# Side-chain choices in a minibinder against a bacterial cupin

The target was an (S)-ureidoglycine aminohydrolase cupin domain-containing protein from Gammaproteobacteria, possibly a single domain of it. Its site lay mostly on β-strands, where aromatic and aliphatic side chains mixed with polar ones.

Target sequence: MTGQTFKVLPETCLQPVPSRLIPKSSFTSDRSNELTSSFFDAEDGSVNAGIWECPPCKMHIPSYPVNEMMTIIAGRLIITNSEGNQESFGPGEVLFVSKGSEMTWQITEHLRKYYMTAN

Starting binder, a helical protein of 71 residues: VSKEETEEAALFMQVLQMMFYERARERNGGGDIMDMSSPELSAIFREVLAEVRRMSLEELQRAQEEYRRRQ

Here is the predicted structure of the unmutated complex.
């Protein structure tokens, strides 16, 4: 199944870079260098929202596990889809990644984003 | 997952995001939501999520169109 990414109109991207008062202990990491700071988790696990940070790295995602809407606060993310097409996202930009998508992420500058995920 | 299901998920999440940001800015006196605490954001998000979940597909489409028009 081929997933999709797209940019959302800039009006949703006018939020400034957040002040970081979220405790480091609130982050969970699937890798030693990524940090997540959740501010909402639905009781049934169906919707989650928070802030995610990751230093420069690459990762291959064979099948994105959820639908995710992301607002880039800082840094730069390059996504290569299964067809080899690349898109680059920087501060103020919003993107959607669909469940089941195969993609490669390349983070070229320390990334910080708001995320919303839905099953 | 069908193309229709993906489009509906994107619509739902776009409306959720826009309503959340708008509500949070209102609660912060029009100011930057980055100044708001995690518990405040969580409460607003929970409130908005409940509202968006009750919306029909037609209501979601109208909300999306209205937000785009105001930009």
């Amino acid at each position: 199944m081929t997933g999709q990414t797209f940019k959302v109109l800039p009006e949703t991207c006018l939020q400034p870079v957040p002040s970081r008062l979220i405790p480091k202990s609130s982050f969970t990491s699937d890798r030693s260098n990524e940090l997540t700071s959740s501010f909402f988790d639905a009781e049934d696990g169906s919707v989650n929202a928070g802030i995610w940070e990751c230093p420069p790295c690459k990762m291959h995602i064979p099948s994105y596990p959820v639908n995710e809407m992301m607002t880039i606060i800082a840094g730069r993310l390059i996504i290569t889809n299964s067809e080899g097409n690349q898109e680059s996202f920087g501060p103020g930009e919003v993107l959607f990644v669909s469940k089941g998508s195969e993609m490669t992420w390349q983070i070229t500058e320390h990334l910080r984003k708001y995320y919303m995920t839905a099953n | 997952v069908s193309k229709e299901e993906t489009e509906e998920a994107a619509l739902f999440m776009q409306v959720l995001q826009m309503m959340f940001y708008e509500r949070a800015r209102e609660r912060n006196g029009g100011g930057d939501i980055m100044d708001m605490s995690s518990p405040e954001l969580s409460a607003i998000f929970r409130e908005v999520l409940a509202e968006v979940r009750r919306m029909s597909l037609e209501e979601l489409q109208r909300a999306q169109e209205e937000y785009r028009r105001r930009q």

All structures were computed, as was every judgment that a change helped, harmed or maintained binding; nothing was measured. Each mutant was made from the best design so far, called the baseline, and its substitutions were carried forward only if it outperformed that baseline.

## The helices and the connecting loop

The first mutant, A9S+M13H, altered helix 1. The binder's Ala9 had grazed target Asn67, while its Met13 had nestled among target residues including Met69, Phe96 and Met116. By the model, the mutant was far less likely to bind. No reliable pose emerged. Polar histidine may have suited this largely hydrophobic pocket poorly, but either substitution could have been responsible.

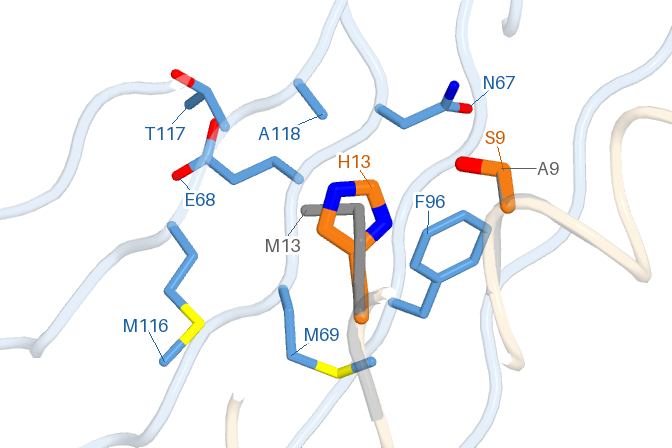
A9S+M13H near target Asn67, Met69, Phe96 and Met116, with old side chains gray, new ones orange and target residues blue. Throughout, dashed lines are the polar contacts of just the one model drawn; some don't hold up in repeat predictions, and the text doesn't count them.

Further along helix 1 came Y21I+R25E. Binder Tyr21 had rested against target Gln15 and hydrogen-bonded to target Thr71, and binder Arg25 had brushed the same glutamine. The predicted effect was strongly negative, and the binder could not be placed with confidence. Losing the tyrosine's ring and hydroxyl, reversing a charge, or both may have done the damage.

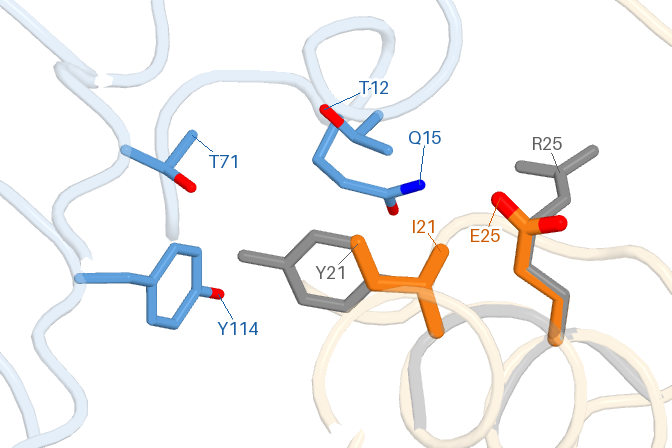
Y21I+R25E with target Thr12, Gln15, Thr71 and Tyr114.

T6M+R53M replaced binder Thr6, in helix 1 at the edge of target Phe96 and Ser98, and binder Arg53, which had hydrogen-bonded from helix 2 to target Ser46. The model rated binding much less likely and settled on no pose. Methionine could not reproduce arginine's hydrogen bond, one possible cause.

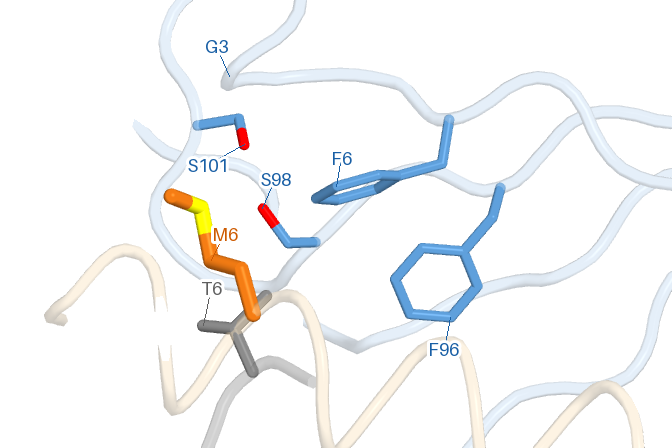
T6M beside target Phe6, Phe96 and Ser98.

In the loop between helices 1 and 2, M34F changed a methionine that had leaned on target Val17 and Tyr114. Its predicted effect was negative. The new ring met target Phe6, Ile73 and Tyr114, while binder Gln17 lost its hydrogen bond to target Thr71. Accommodating a rigid, bulky ring apparently disturbed the fit elsewhere.

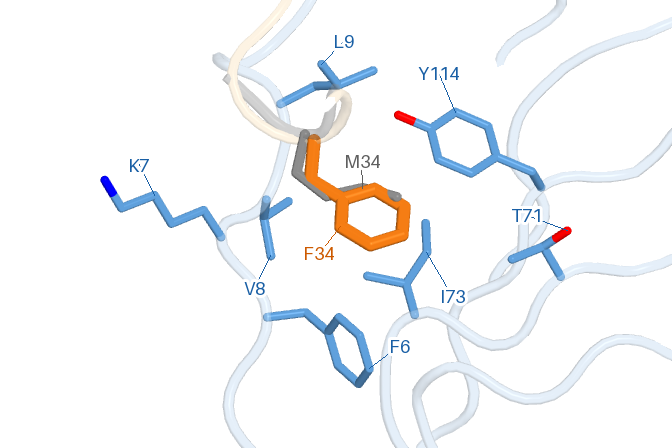
M34F among target Phe6, Thr71, Ile73 and Tyr114.

R46A+R68V removed binder Arg46, which had lain against target Phe40, and binder Arg68, which had skimmed target Leu9 and Glu11 from helix 3. This mutant was less likely to bind, by the model, and its placement was uncertain. Alanine may have been too short to cover the ring as arginine's long side chain had, although R46A was not tested alone.

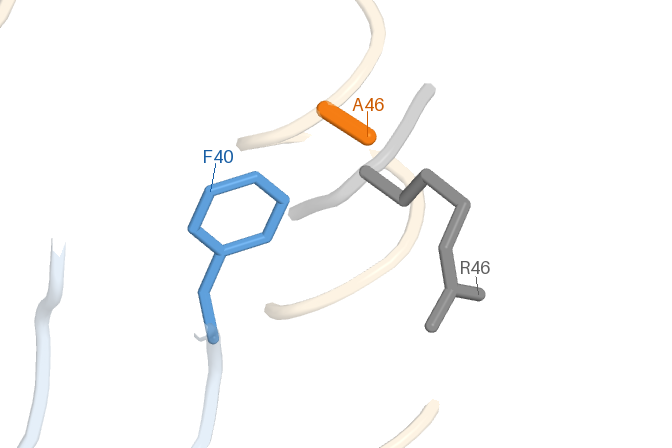
R46A next to target Phe40.

The single substitution S42V replaced a helix 2 serine that had hydrogen-bonded to the backbone of target Phe39. A large negative effect was predicted, with no dependable pose. Valine lacks a hydroxyl and branches close to the main chain, so it probably both removed the bond and crowded a close approach to the strand.

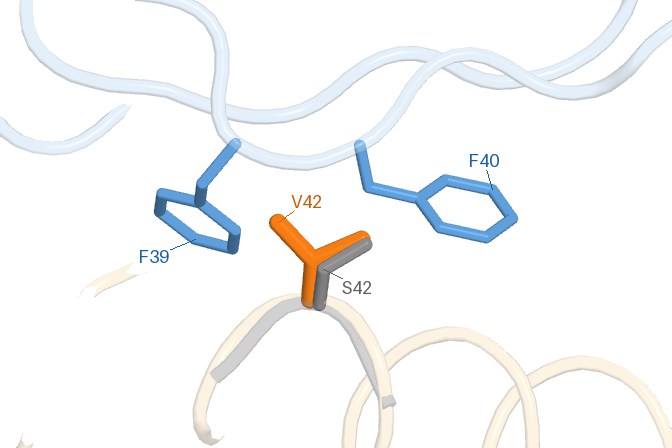
S42V facing target Phe39 and Phe40.

Q17H+M34L combined changes in helix 1 and the loop. Binder Gln17 had hydrogen-bonded to target Thr71 and touched target Met116; binder Met34 had contacted target Val17 and Tyr114. The model found this mutant more likely to bind, and it became the baseline. Its His17 lay against target Met69, Val94 and Met116. Its Leu34 met target Ile73 and Tyr114 and hydrogen-bonded through its own backbone to that tyrosine. Better packing at either position could explain the gain.

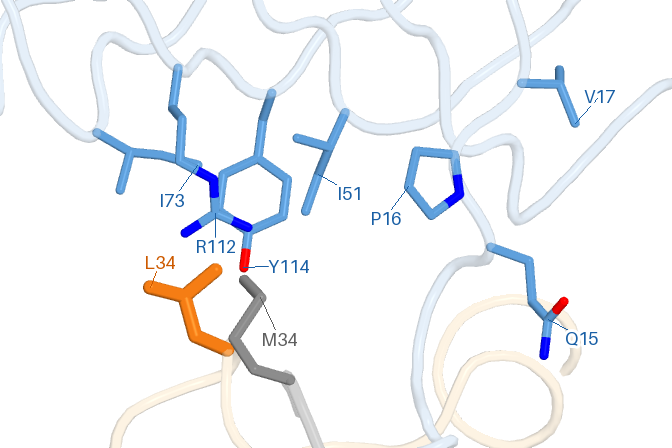
M34L with target Val17, Ile73 and Tyr114.

L34I+M36Q exchanged that leucine, seated on target Ile73 and Tyr114, for its isomer and replaced binder Met36, which had no persistent target contact. Predicted binding became far less likely, and no convincing complex formed. Isoleucine's branching may have distorted the loop, or the methionine may have supported the binder's own fold.

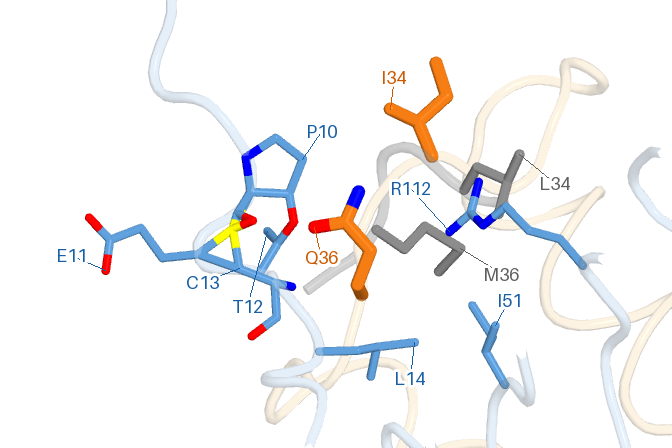
L34I+M36Q near target Leu14, Ile51 and Arg112.

A9Q+F45L changed binder Ala9, now snug against target Asn67, and binder Phe45, which had reached from helix 2 among target Phe39, Phe40, Val47, Ala49 and Met116. The predicted effect was sharply negative, leaving the pose unresolved. Leucine may have underfilled the hydrophobic patch, and glutamine may have been too large for alanine's place.

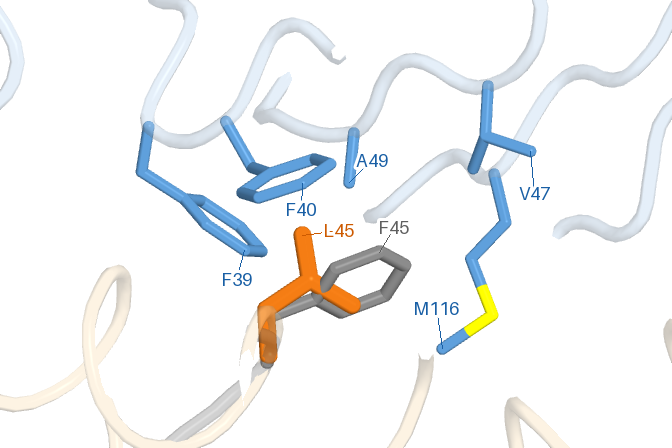
F45L among target Phe39, Phe40, Val47, Ala49 and Met116.

A9S alone added just a hydroxyl to the alanine beside target Asn67. The mutant was much less likely to bind, according to the model, and had no trustworthy pose. Tight space or alanine's greater helix propensity could account for this. The result also cautioned against blaming M13H or F45L, since each had been paired with a substitution of binder Ala9.

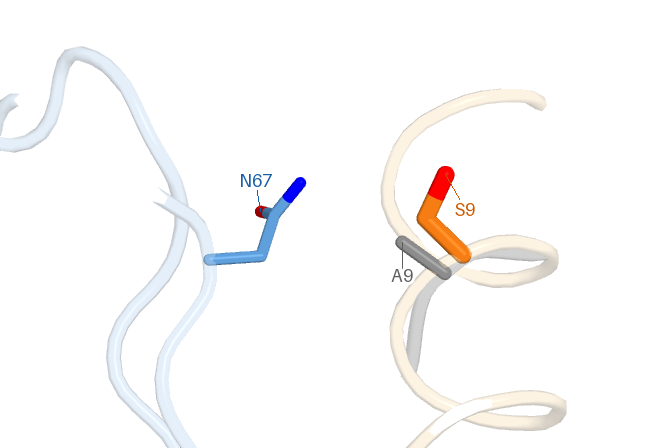
A9S beside target Asn67.

## The amino terminus and the helical faces

V1Q replaced the binder's first residue, a valine in faint contact with target Lys99. The predicted effect was positive, and the substitution joined the baseline. Binder Gln1 hydrogen-bonded to target Asn67 and, through its backbone, to target Thr2. These polar contacts seemingly outweighed the loss of the backbone bond from binder Leu34 to target Tyr114.

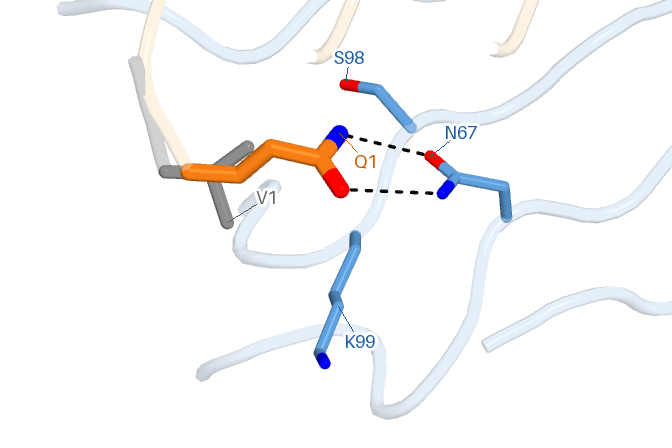
V1Q with target Asn67, Ser98 and Lys99.

Q1D+S38W changed that hydrogen-bonding glutamine along with binder Ser38, a helix 2 residue that had only grazed target Ser38 and Phe39. By the model, binding was less likely. The tryptophan reached target Leu14, Phe39 and Ile51, but the aspartate merely brushed target Lys99. The added hydrophobic contact may not have repaid the lost terminal hydrogen bonds.

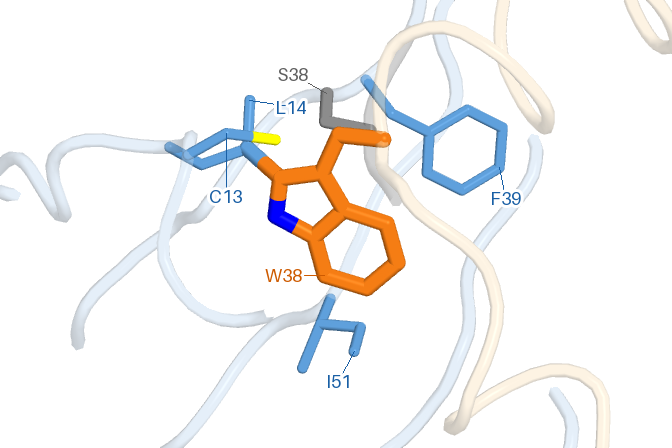
S38W near target Leu14, Phe39 and Ile51.

Q1A+S38V revisited the glutamine bonded to target Thr2 and Asn67 and the serine bordering target Phe39. The predicted effect was negative. Valine contacted target Leu14 and Phe39, whereas alanine found no lasting partner. The binder shifted, its Leu34 regaining the backbone bond to target Tyr114 and its Ala9 leaving target Asn67. The glutamine may have helped hold that end of helix 1 in place.

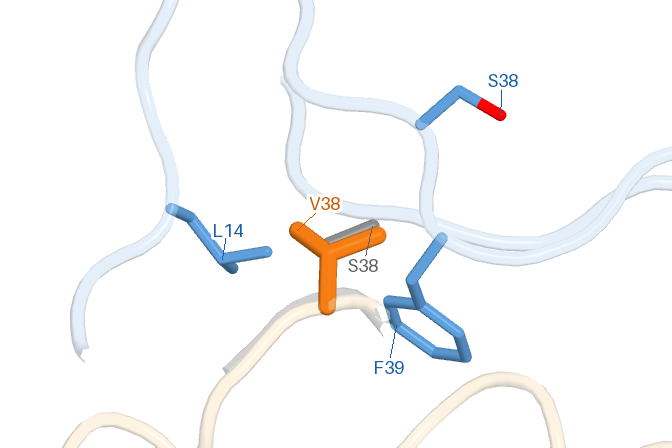
S38V near target Leu14, Ser38 and Phe39.

Q1N+H17A shortened both the terminal glutamine, partner to target Thr2 and Asn67, and the histidine lying on target Met69, Val94 and Met116. The model judged this mutant far less likely to bind. Asparagine made no stable contact, and alanine kept only target Met116. Binder Tyr21 gained a hydrogen bond to target Thr71, but binder Met13 lost touch with target Glu68. Insufficient reach at either substituted position was a plausible cause.

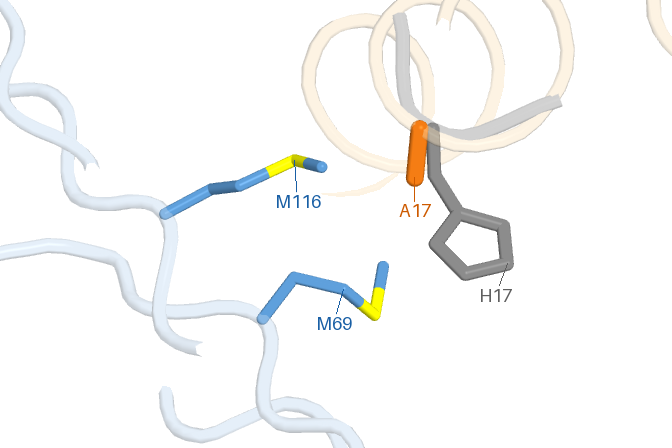
H17A with target Met69 and Met116.

In F20H+R53G, the old helix 1 phenylalanine had pressed against target Phe39 and Met116, and the arginine had hydrogen-bonded to target Ser46. The prediction was strongly negative, without a credible pose. Histidine brought polarity to a hydrophobic contact, while glycine removed a hydrogen-bonding side chain and may have loosened helix 2; their effects could not be separated.

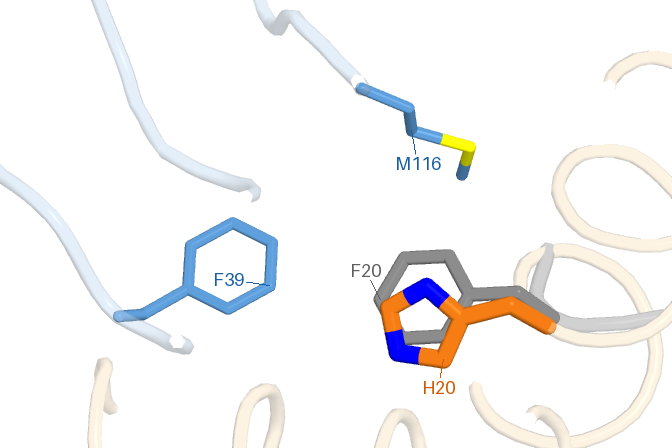
F20H beside target Phe39 and Met116.

Q1Y+D32E put an aromatic ring in place of the glutamine linked to target Thr2 and Asn67, and lengthened binder Asp32, a loop residue with no regular target contact. The mutant was less likely to bind, by the model. Tyrosine settled against target Lys99, glutamate remained unengaged, and binder Ala9 lost its contact with target Asn67. The ring was probably a poor exchange for the terminal hydrogen bonds.

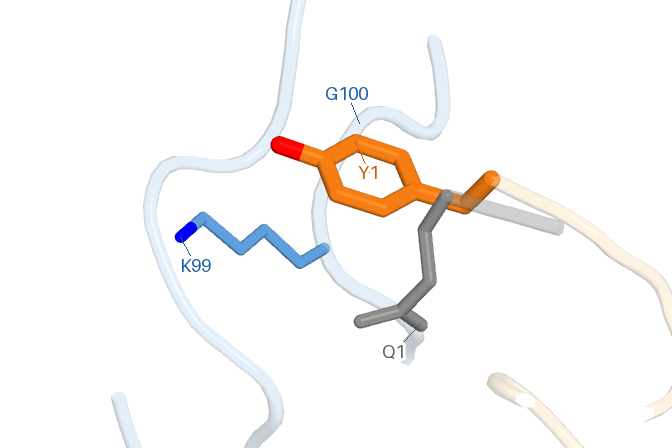
Q1Y next to target Lys99 and Gly100.

## The loop and the hydrophobic center

I33W+L41V altered binder Ile33, which had touched target Tyr114 from the loop, and binder Leu41, which had covered target Phe39 from helix 2. The predicted effect was large and negative. The pose moved, and neither new residue held on to the target. Tryptophan may have been too bulky for its place, or valine too short.

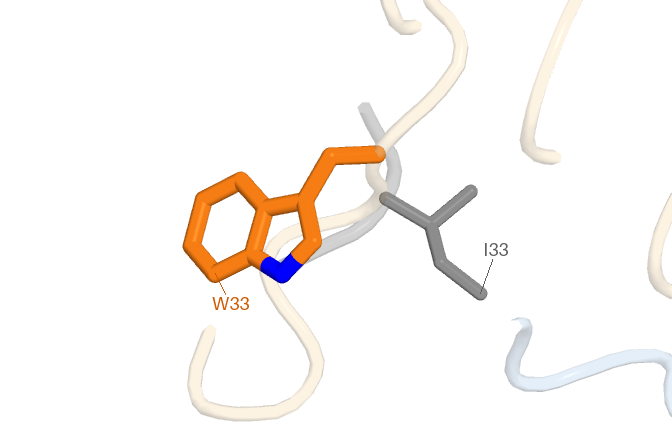
I33W, with no target residue near enough to be drawn.

M13L+D32S replaced the unengaged loop aspartate and the methionine surrounded by target Asn67, Glu68, Met69, Phe96, Met116, Thr117 and Ala118. The model rated the mutant more likely to bind, and both substitutions were kept. Leucine retained those neighbors except Thr117, serine made no sustained contact, and binder Phe12 newly met target Val47 and Ala118. Leucine, being less flexible than methionine, may have filled the pocket at a lower entropic cost, though D32S could also have contributed.

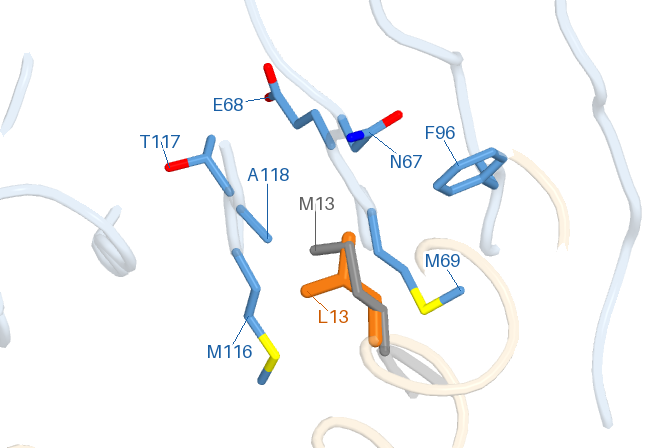
M13L among target Asn67, Met69, Phe96, Met116 and Ala118.

## The interface as a whole

The best design was V1Q+M13L+Q17H+D32S+M34L. By the model, it was far more likely to bind than the starting binder, and its interface was predicted with confidence.

Final sequence: QSKEETEEAALFLQVLHMMFYERARERNGGGSILDMSSPELSAIFREVLAEVRRMSLEELQRAQEEYRRRQ

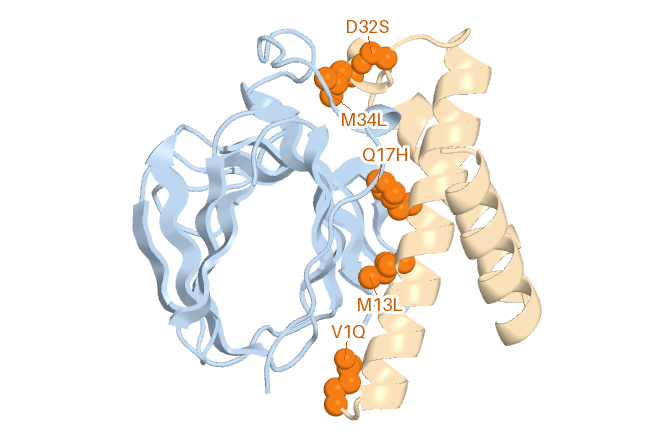
The final complex, with the target pale blue, the binder pale orange and side chains that differ from the start as orange spheres.

The predictions favored a binder that covered the target's hydrophobic strands with closely fitted side chains. On helix 1, this meant leucine at position 13 against target Met69 and Phe96, histidine at 17 against target Met69 and Val94, and aromatic rings at 12, 20 and 21. On helix 2, binder Leu41, Phe45, Arg46 and Leu49 covered the patch around target Phe39 and Phe40. In the loop, the binder's aliphatic Ile33 and Leu34 suited target Tyr114. Many of these preferences rested on paired substitutions or on contacts alone.

The clearest evidence came from single substitutions. These favored glutamine at binder position 1 to hydrogen-bond with target Asn67, alanine at 9 beside the same residue, and serine at 42 to bond with the backbone of target Phe39, and they disfavored phenylalanine at 34. Less directly, the predictions argued against removing the bond from binder Arg53 to target Ser46, placing polar residues at binder positions 13 or 20, and shrinking the side chains at 17, 41 or 45.